A flat protein surface that mixes oily and charged side chains poses an awkward problem for a binder: the oily patches must be covered by matching bulk, while each charged group needs an opposite charge or a polar partner. The target here was an alkyl sulfatase C-terminal domain-containing protein from Paraglaciecola, and the binder was a nanobody, a single antibody domain that makes contact mainly through three loops, CDR1, CDR2 and CDR3. Every structure and every outcome below was computed; none was measured in an assay.

Target sequence: MKRASFISIDDEDVDLILSFALEDEALGVRSLILMRTPKFESLVIEEERGVRVSLEGQETDEEDSMLVRVTLSSKDIEIATMTGIYKVDLSKVGKAELDSVYPFLQKMNFDNKFEISHA

Starting nanobody: QVQLQESGGGLVQPGGSLRLSCAASGSTSNLRPLGWYRQDPGKGRELVALIIRFGFTLYAGSVKGRFTISRDNAKNTVYLEMSSLKPEDTAVYYCNAIVRLSSRDEVDFWGQGTQVTVSS

A model of the two together, with the target as the first chain:
Amino acid sequence: MKRASFISIDDEDVDLILSFALEDEALGVRSLILMRTPKFESLVIEEERGVRVSLEGQETDEEDSMLVRVTLSSKDIEIATMTGIYKVDLSKVGKAELDSVYPFLQKMNFDNKFEISHA
Amino acid sequence: QVQLQESGGGLVQPGGSLRLSCAASGSTSNLRPLGWYRQDPGKGRELVALIIRFGFTLYAGSVKGRFTISRDNAKNTVYLEMSSLKPEDTAVYYCNAIVRLSSRDEVDFWGQGTQVTVSS
């Protein structure tokens, strides 16, 4: 389980971005990014709509990068895609940042494209 | 301040392939998203494919699985590789780029277009 140094939320009308700055021995920080762009989704089919997940420095298949489920607890978050799971330790993340995660996930999930659960 | 030049269009038989290129010049550091639209005469432009932030791609349903969008950042060029072409893919293809001026202000740039004709 990798530990996040901090969380970043970008809530612009065009882009919805949730980032975890994961501690990395070689790079110092490696970003895990959840991103959605509702503006452009009206121009594509339903299967292309949803939250995309990317880990910095990792090549991803578009279909394989789609978010399926998020499980949030007091100490960690599990992010499941079609083919993988990212488990993130949140013990270093401040309370204000943590309190913003769930509401933002709900905003990203305005049309129920993934499951959100509390463990 | 940004200019887009498309190339690679032409006449091709059904089932054939083409590669479109869009070279960007000018103040190009913040070109996002980059993509392709197409248009029949007298109709509006429809999305074909986009590259958005963090390298993610979006495709129109009619082209998914047949077309591939990619970008060469060193050359400031975006490509559309089209395969299994059908007569209904016949259109003028336009490259589009967006420059973000501020967190909520964006400007669209369009190329002049390149004709793709799929005919037996």

Residues were numbered sequentially along each chain, not by an antibody scheme. On the target, Ile17, Ile33 and Met35 lay on strands and formed an oily strip, with Phe40 on a nearby helix. Beside them sat an acidic group, Asp10, Glu12 and Asp15, while Lys39 and Arg52 supplied positive charge. In the starting nanobody, CDR2 did most of the work: Ile52, Phe54 and Phe56 covered the strip, and Arg53 formed salt bridges with target Asp10 and Asp15. In CDR3, Arg100 paired with target Glu12 and Glu106 with target Lys39. Each candidate below edited the running best, which at first was this starting design.

The first candidate carried two CDR3 edits, Ile98Phe and Arg104Asn. Its predicted affinity was about the same, so the running best stayed. Ile98 had only grazed target Phe40, and Phe98 only grazed target Lys39; residue 104 had no steady partner before or after. With so little contact gained or lost, a level result was unsurprising.

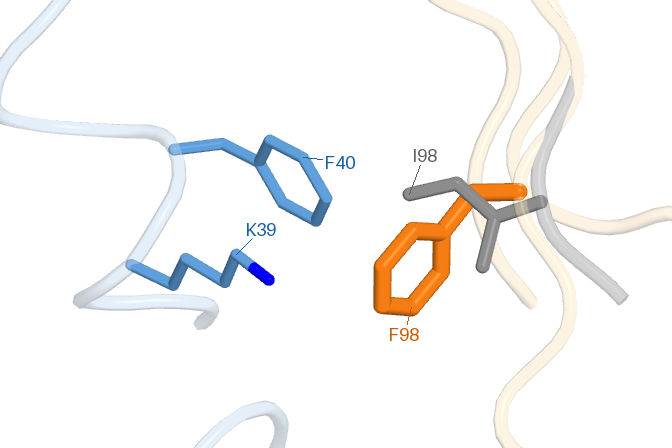
Ile98Phe beside target Lys39 and Phe40, with the old side chain in gray, the new one in orange and the target's residues in blue. Here and below, any dashes link polar atoms that lie close in one sampled model; the description keeps to bonds found in a majority of the models.

Two CDR2 edits came next, Ile52Leu and Phe54His. In silico, this candidate performed on a par with the running best, which was kept. Leu52 covered target Met35 and Thr37 just as Ile52 had. His54 kept Ile17 and Ile33 but lost Met35, while the binder's Phe56 picked up Ile33. That exchange may have evened things out.

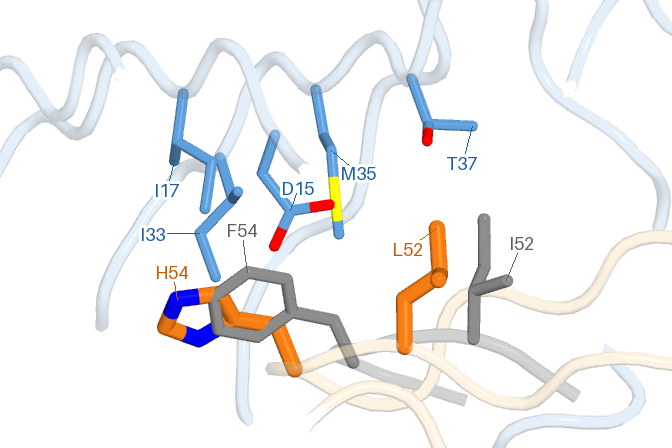
Ile52Leu and Phe54His near target Asp15, Ile17, Ile33, Met35 and Thr37.

Another candidate combined three CDR3 edits: Ile98Phe, Ser103Ile and Glu106Tyr. It underperformed the running best in silico and was set aside. Before the edits, Glu106 had paired with target Lys39, while Ile98 and Ser103 made only slight contact. Afterwards the model gave no reliable placement for the new side chains, so the contacts could not say which edit did the harm.

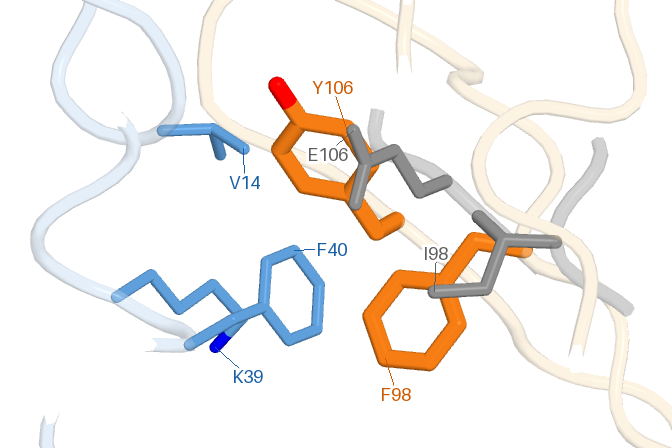
Ile98Phe and Glu106Tyr near target Val14, Lys39 and Phe40.

Phe54His was then tried with Asp105Glu, a CDR3 edit that preserved the negative charge. The pair was expected to be a weaker binder, and the running best stood. Phe54 had covered target Ile17, Ile33 and Met35, while Asp105 had no steady partner. The new arrangement could not be trusted in detail, and the contacts left the drop unexplained, particularly as Phe54His had been neutral alongside Ile52Leu.

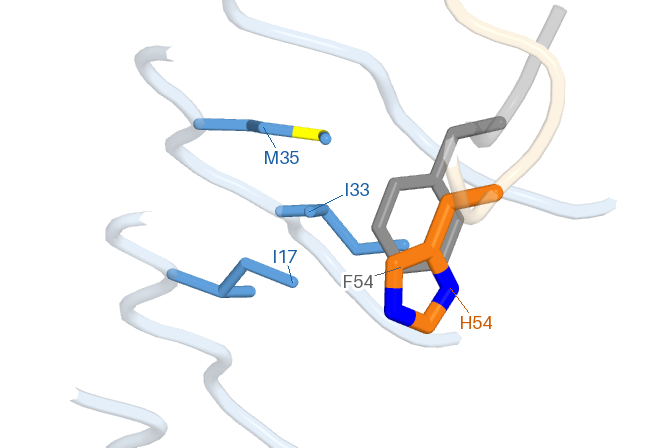
Phe54His near target Ile17, Ile33 and Met35.

The following candidate joined Leu31Ile in CDR1, Ile52Leu in CDR2 and Ile98Phe in CDR3. Its predicted affinity was far higher, and it became the running best. Residue 31 touched nothing steadily in either version, and Leu52 repeated the contacts of Ile52. Phe98, however, now lay against target Val14, Lys39 and Phe40. Elsewhere, the binder's Arg32 gained a salt bridge with target Glu12, and Leu58 reached Phe40. The added oily and charged contacts plausibly helped, but the three edits were not separated.

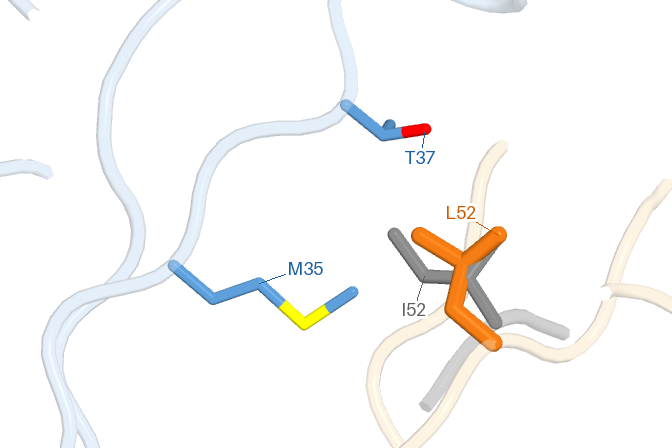
Ile52Leu near target Met35 and Thr37.

On that background came Pro33Ala in CDR1 and Glu106Tyr in CDR3. This candidate outperformed the running best in silico and replaced it. Ala33 still rested on target Phe40, as Pro33 had. Glu106 had by now only brushed Val14 and Lys39, whereas Tyr106 covered Val14 and hydrogen-bonded to Glu12. Swapping an acid for a neutral ring near acidic Glu12 may have contributed, though Pro33Ala came with it.

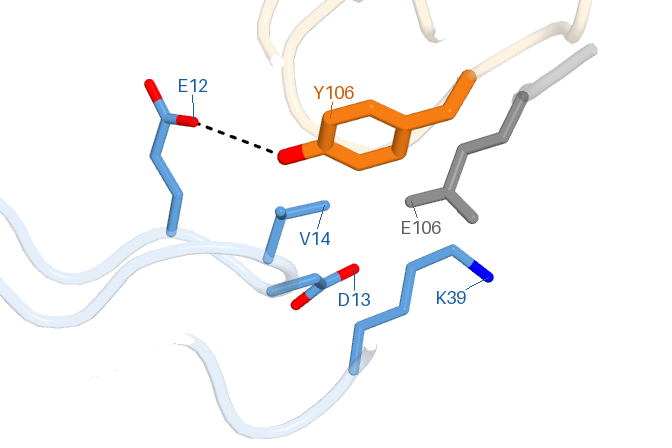
Glu106Tyr near target Glu12, Asp13, Val14 and Lys39.

Arg53Ile and Phe54Ser changed two neighbors in CDR2. The result was a far weaker predicted binder, so the running best remained. Arg53 had made salt bridges with target Asp10, Glu12 and Asp15, and Phe54 had covered Ile17, Ile33 and Met35. The model could not place the replacements reliably. Isoleucine has no charge to offer three acids, and serine has little oily surface; either loss could have been costly.

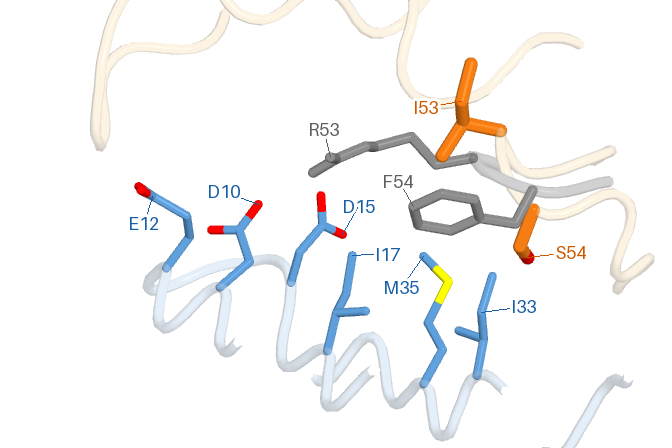
Arg53Ile and Phe54Ser near target Asp10, Glu12, Asp15, Ile17, Ile33 and Met35.

Phe56Tyr in CDR2 was paired with Arg100Asn in CDR3. Predicted affinity was essentially unchanged, and the running best was retained. Tyr56 kept target Met35 and Arg52 and added Thr37, but gave up Ile33, Val53 and Ser54. Asn100 lost the salt bridge with Glu12 outright. Since Arg32 and Arg53 of the binder also paired with Glu12, that loss may have been cushioned.

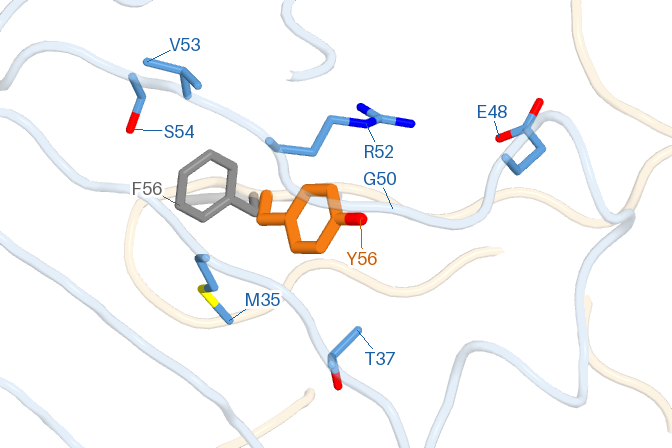
Phe56Tyr near target Met35, Thr37, Glu48, Gly50, Arg52, Val53 and Ser54.

A triple candidate carried Leu52Arg, Phe98His and Tyr106Asp. It was expected to be a much weaker binder, and nothing was carried forward. Arg52 of the binder hydrogen-bonded to target Thr37 but lost Phe40 and sat close to the target's own Arg52. His98 held the contacts of Phe98, while Asp106 lost the hydrogen bond to Glu12. The like charges facing each other at position 52 were a likely cost, though not one isolated here.

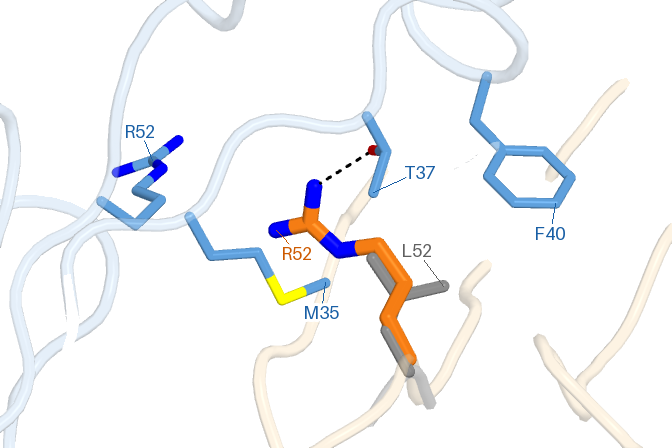
Leu52Arg near target Met35, Thr37, Phe40 and Arg52.

Arg53Trp and Tyr106Phe were tested together. The candidate underperformed by a wide margin in silico, leaving the running best in place. Arg53 had bridged target Asp10, Glu12 and Asp15; Tyr106 had hydrogen-bonded to Glu12 and covered Val14. No dependable arrangement emerged for either new ring. Tryptophan is large but uncharged, so it could not have replaced the salt bridges.

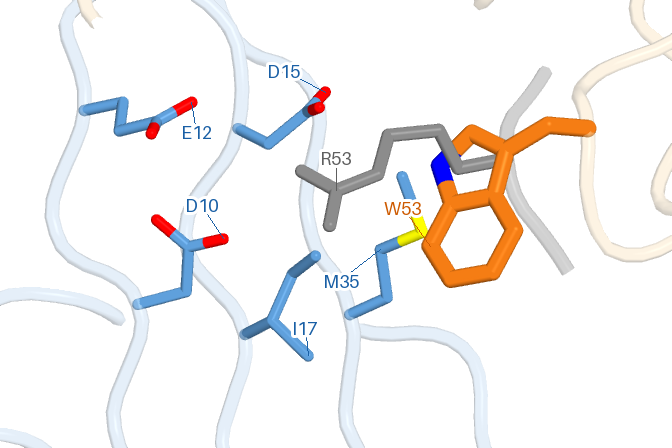
Arg53Trp near target Asp10, Glu12, Asp15, Ile17 and Met35.

Phe54His returned, this time with Arg104Asn. The pair's predicted affinity was higher, and it became the running best. His54 kept target Ile17 and Ile33, let go of Met35, and gained both contact and a hydrogen bond with Glu56. Residue 104 grazed Asp13 before and after. A polar ring that can meet an acid while still covering oily neighbors may explain the gain, but the two edits were not tested apart on this background.

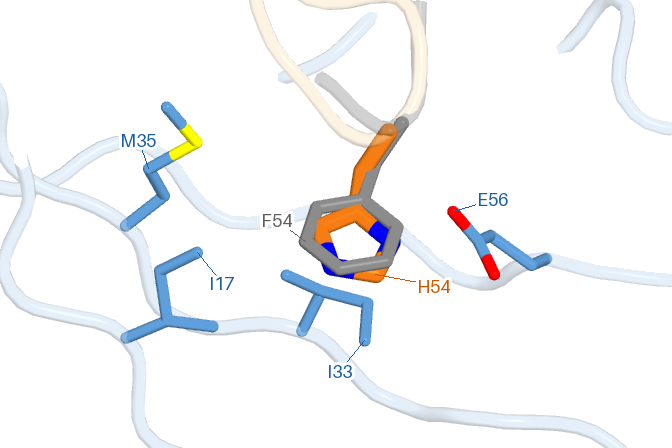
Phe54His near target Ile17, Ile33, Met35 and Glu56.

Three CDR2 edits followed: Leu52Phe, Phe56Leu and Tyr59Phe. Predicted affinity was far lower, and the running best held. Phe52 matched the contacts of Leu52, but Leu56 kept only target Met35 and Arg52, losing Ile33, Ser54 and Asp64. Residue 59 made only slight contact throughout. Arg32 gained salt bridges with Asp10 and Asp15, while Arg53 lost Glu12 and His54 lost Glu56. Leucine's smaller side chain may have left position 56 underfilled.

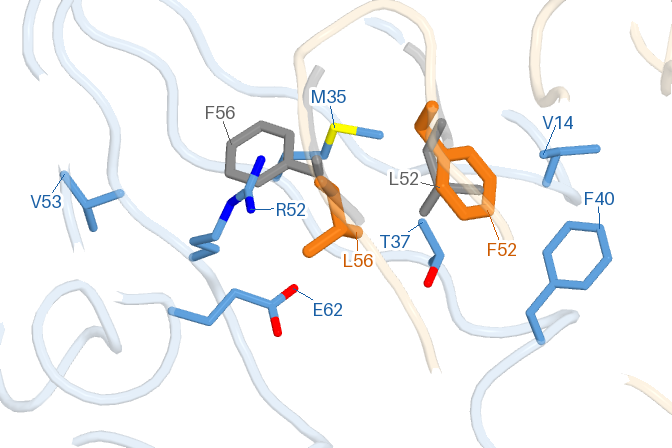
Leu52Phe and Phe56Leu near target Val14, Met35, Thr37, Phe40, Arg52, Val53 and Glu62.

Arg53Tyr was combined with Phe98Trp. This, too, was predicted to bind far more weakly, and the running best was kept. Tyr53 touched target Ile17 but made none of arginine's three salt bridges. Arg32 took up Asp10 and Asp15 yet released Glu12, and Trp98 lost Val14. Lost positive charge at position 53 again offered a plausible reason.

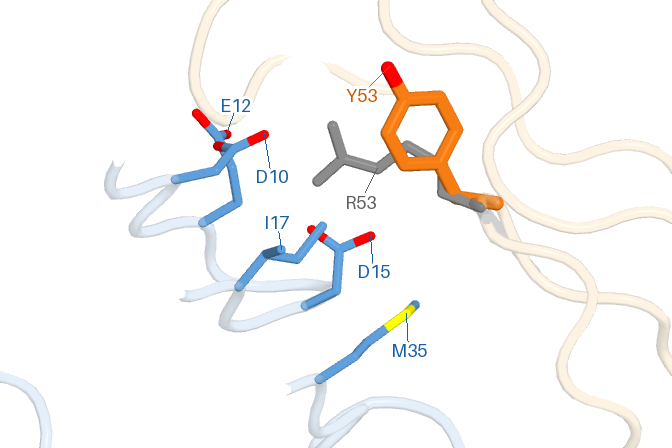
Arg53Tyr near target Asp10, Glu12, Asp15, Ile17 and Met35.

Leu52His and Phe56Asp put polar groups at two CDR2 positions. The candidate fell far short of the running best in silico and was dropped. Leu52 had covered target Met35, Thr37 and Phe40; Phe56 had spanned Ile33, Met35, Arg52, Ser54 and Asp64. The model offered no trustworthy new contacts. Aspartate would bring a negative charge to an oily spot that also borders Asp64, a probable mismatch.

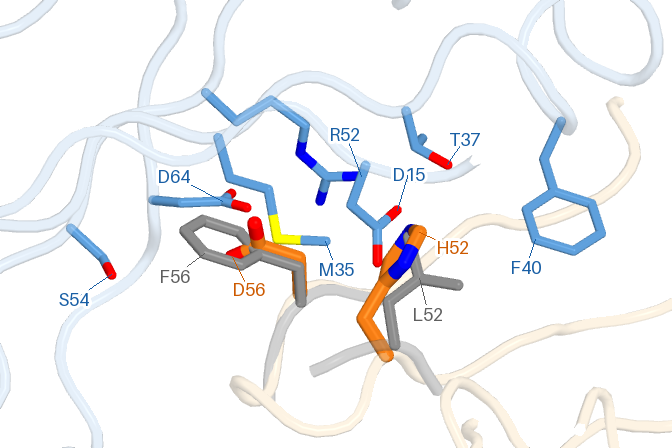
Leu52His and Phe56Asp laid onto the earlier design's pose, near target Asp15, Met35, Thr37, Phe40, Arg52, Ser54 and Asp64.

Asn30Gly in CDR1 came with Phe98Leu in CDR3. In silico the candidate neither gained nor lost appreciably, and the running best stayed. Residue 30 had no steady partner, and Leu98 covered the same Val14, Lys39 and Phe40 as Phe98. The hydrogen bond from His54 to Glu56 disappeared without a clear penalty, a caution against giving that bond too much credit.

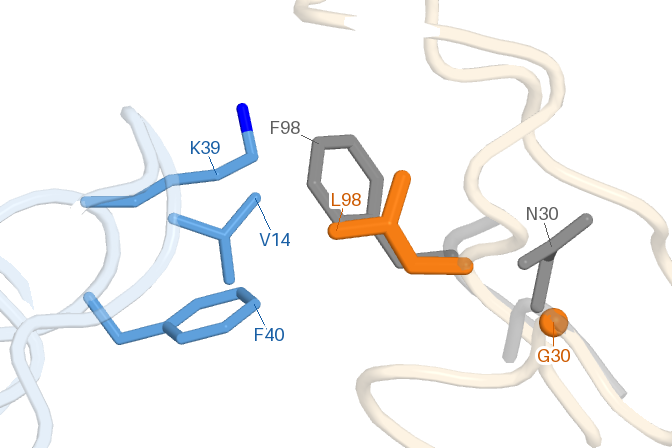
Asn30Gly and Phe98Leu near target Val14, Lys39 and Phe40.

Phe98Val and Tyr106Arg altered two CDR3 positions. The outcome was a much lower predicted affinity, with the running best unchanged. Val98 kept only target Phe40, losing Val14 and Lys39. Arg106 still covered Val14 and gained salt bridges with Glu12 and Asp13, yet these did not rescue the candidate. Valine's smaller side chain may have covered too little.

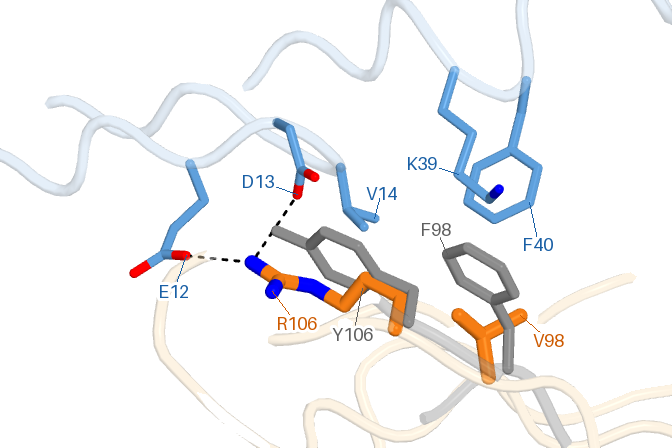
Phe98Val and Tyr106Arg near target Glu12, Asp13, Val14, Lys39 and Phe40.

That closed the series. The overall best was the design carrying Leu31Ile, Pro33Ala, Ile52Leu, Phe54His, Ile98Phe, Arg104Asn and Glu106Tyr, predicted to bind far more strongly than the starting nanobody.

Best design: QVQLQESGGGLVQPGGSLRLSCAASGSTSNIRALGWYRQDPGKGRELVALILRHGFTLYAGSVKGRFTISRDNAKNTVYLEMSSLKPEDTAVYYCNAFVRLSSNDYVDFWGQGTQVTVSS

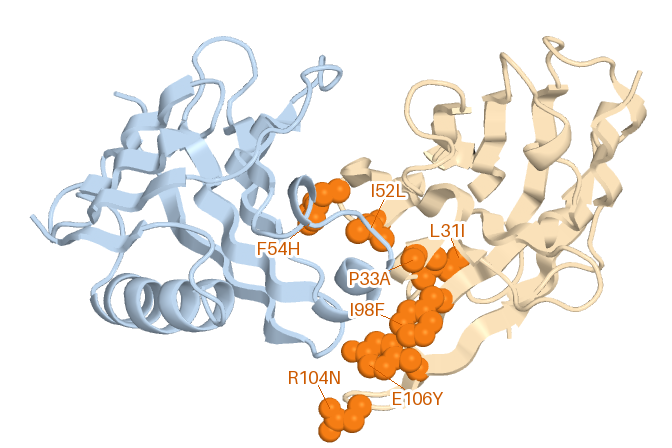
The whole final complex, with the target in pale blue, the binder in pale orange and the side chains that differ from the start as orange spheres.

What did this target want from a binder? The predictions favored arginine at position 53, facing target Asp10, Glu12 and Asp15: isoleucine, tryptophan and tyrosine all fared far worse there, though always beside another edit. They favored leucine at 52, over Met35, Thr37 and Phe40, with isoleucine close behind; arginine, histidine and phenylalanine appeared only in much weaker candidates. Position 56 suited a broad aromatic ring, phenylalanine or tyrosine, rather than leucine or aspartate. At 98, phenylalanine or leucine covered Val14, Lys39 and Phe40, while valine covered less. Histidine at 54 depended on its companions, being neutral, worse and then better, and tyrosine at 106 did well only once the rest of the design had changed. Arg100 seemed negotiable. The things to avoid were uncharged side chains before the acidic group, positive charge near target Arg52, and small or acidic groups over the oily strip. Because most edits arrived in company, these preferences are best held as well-supported guesses, not rules.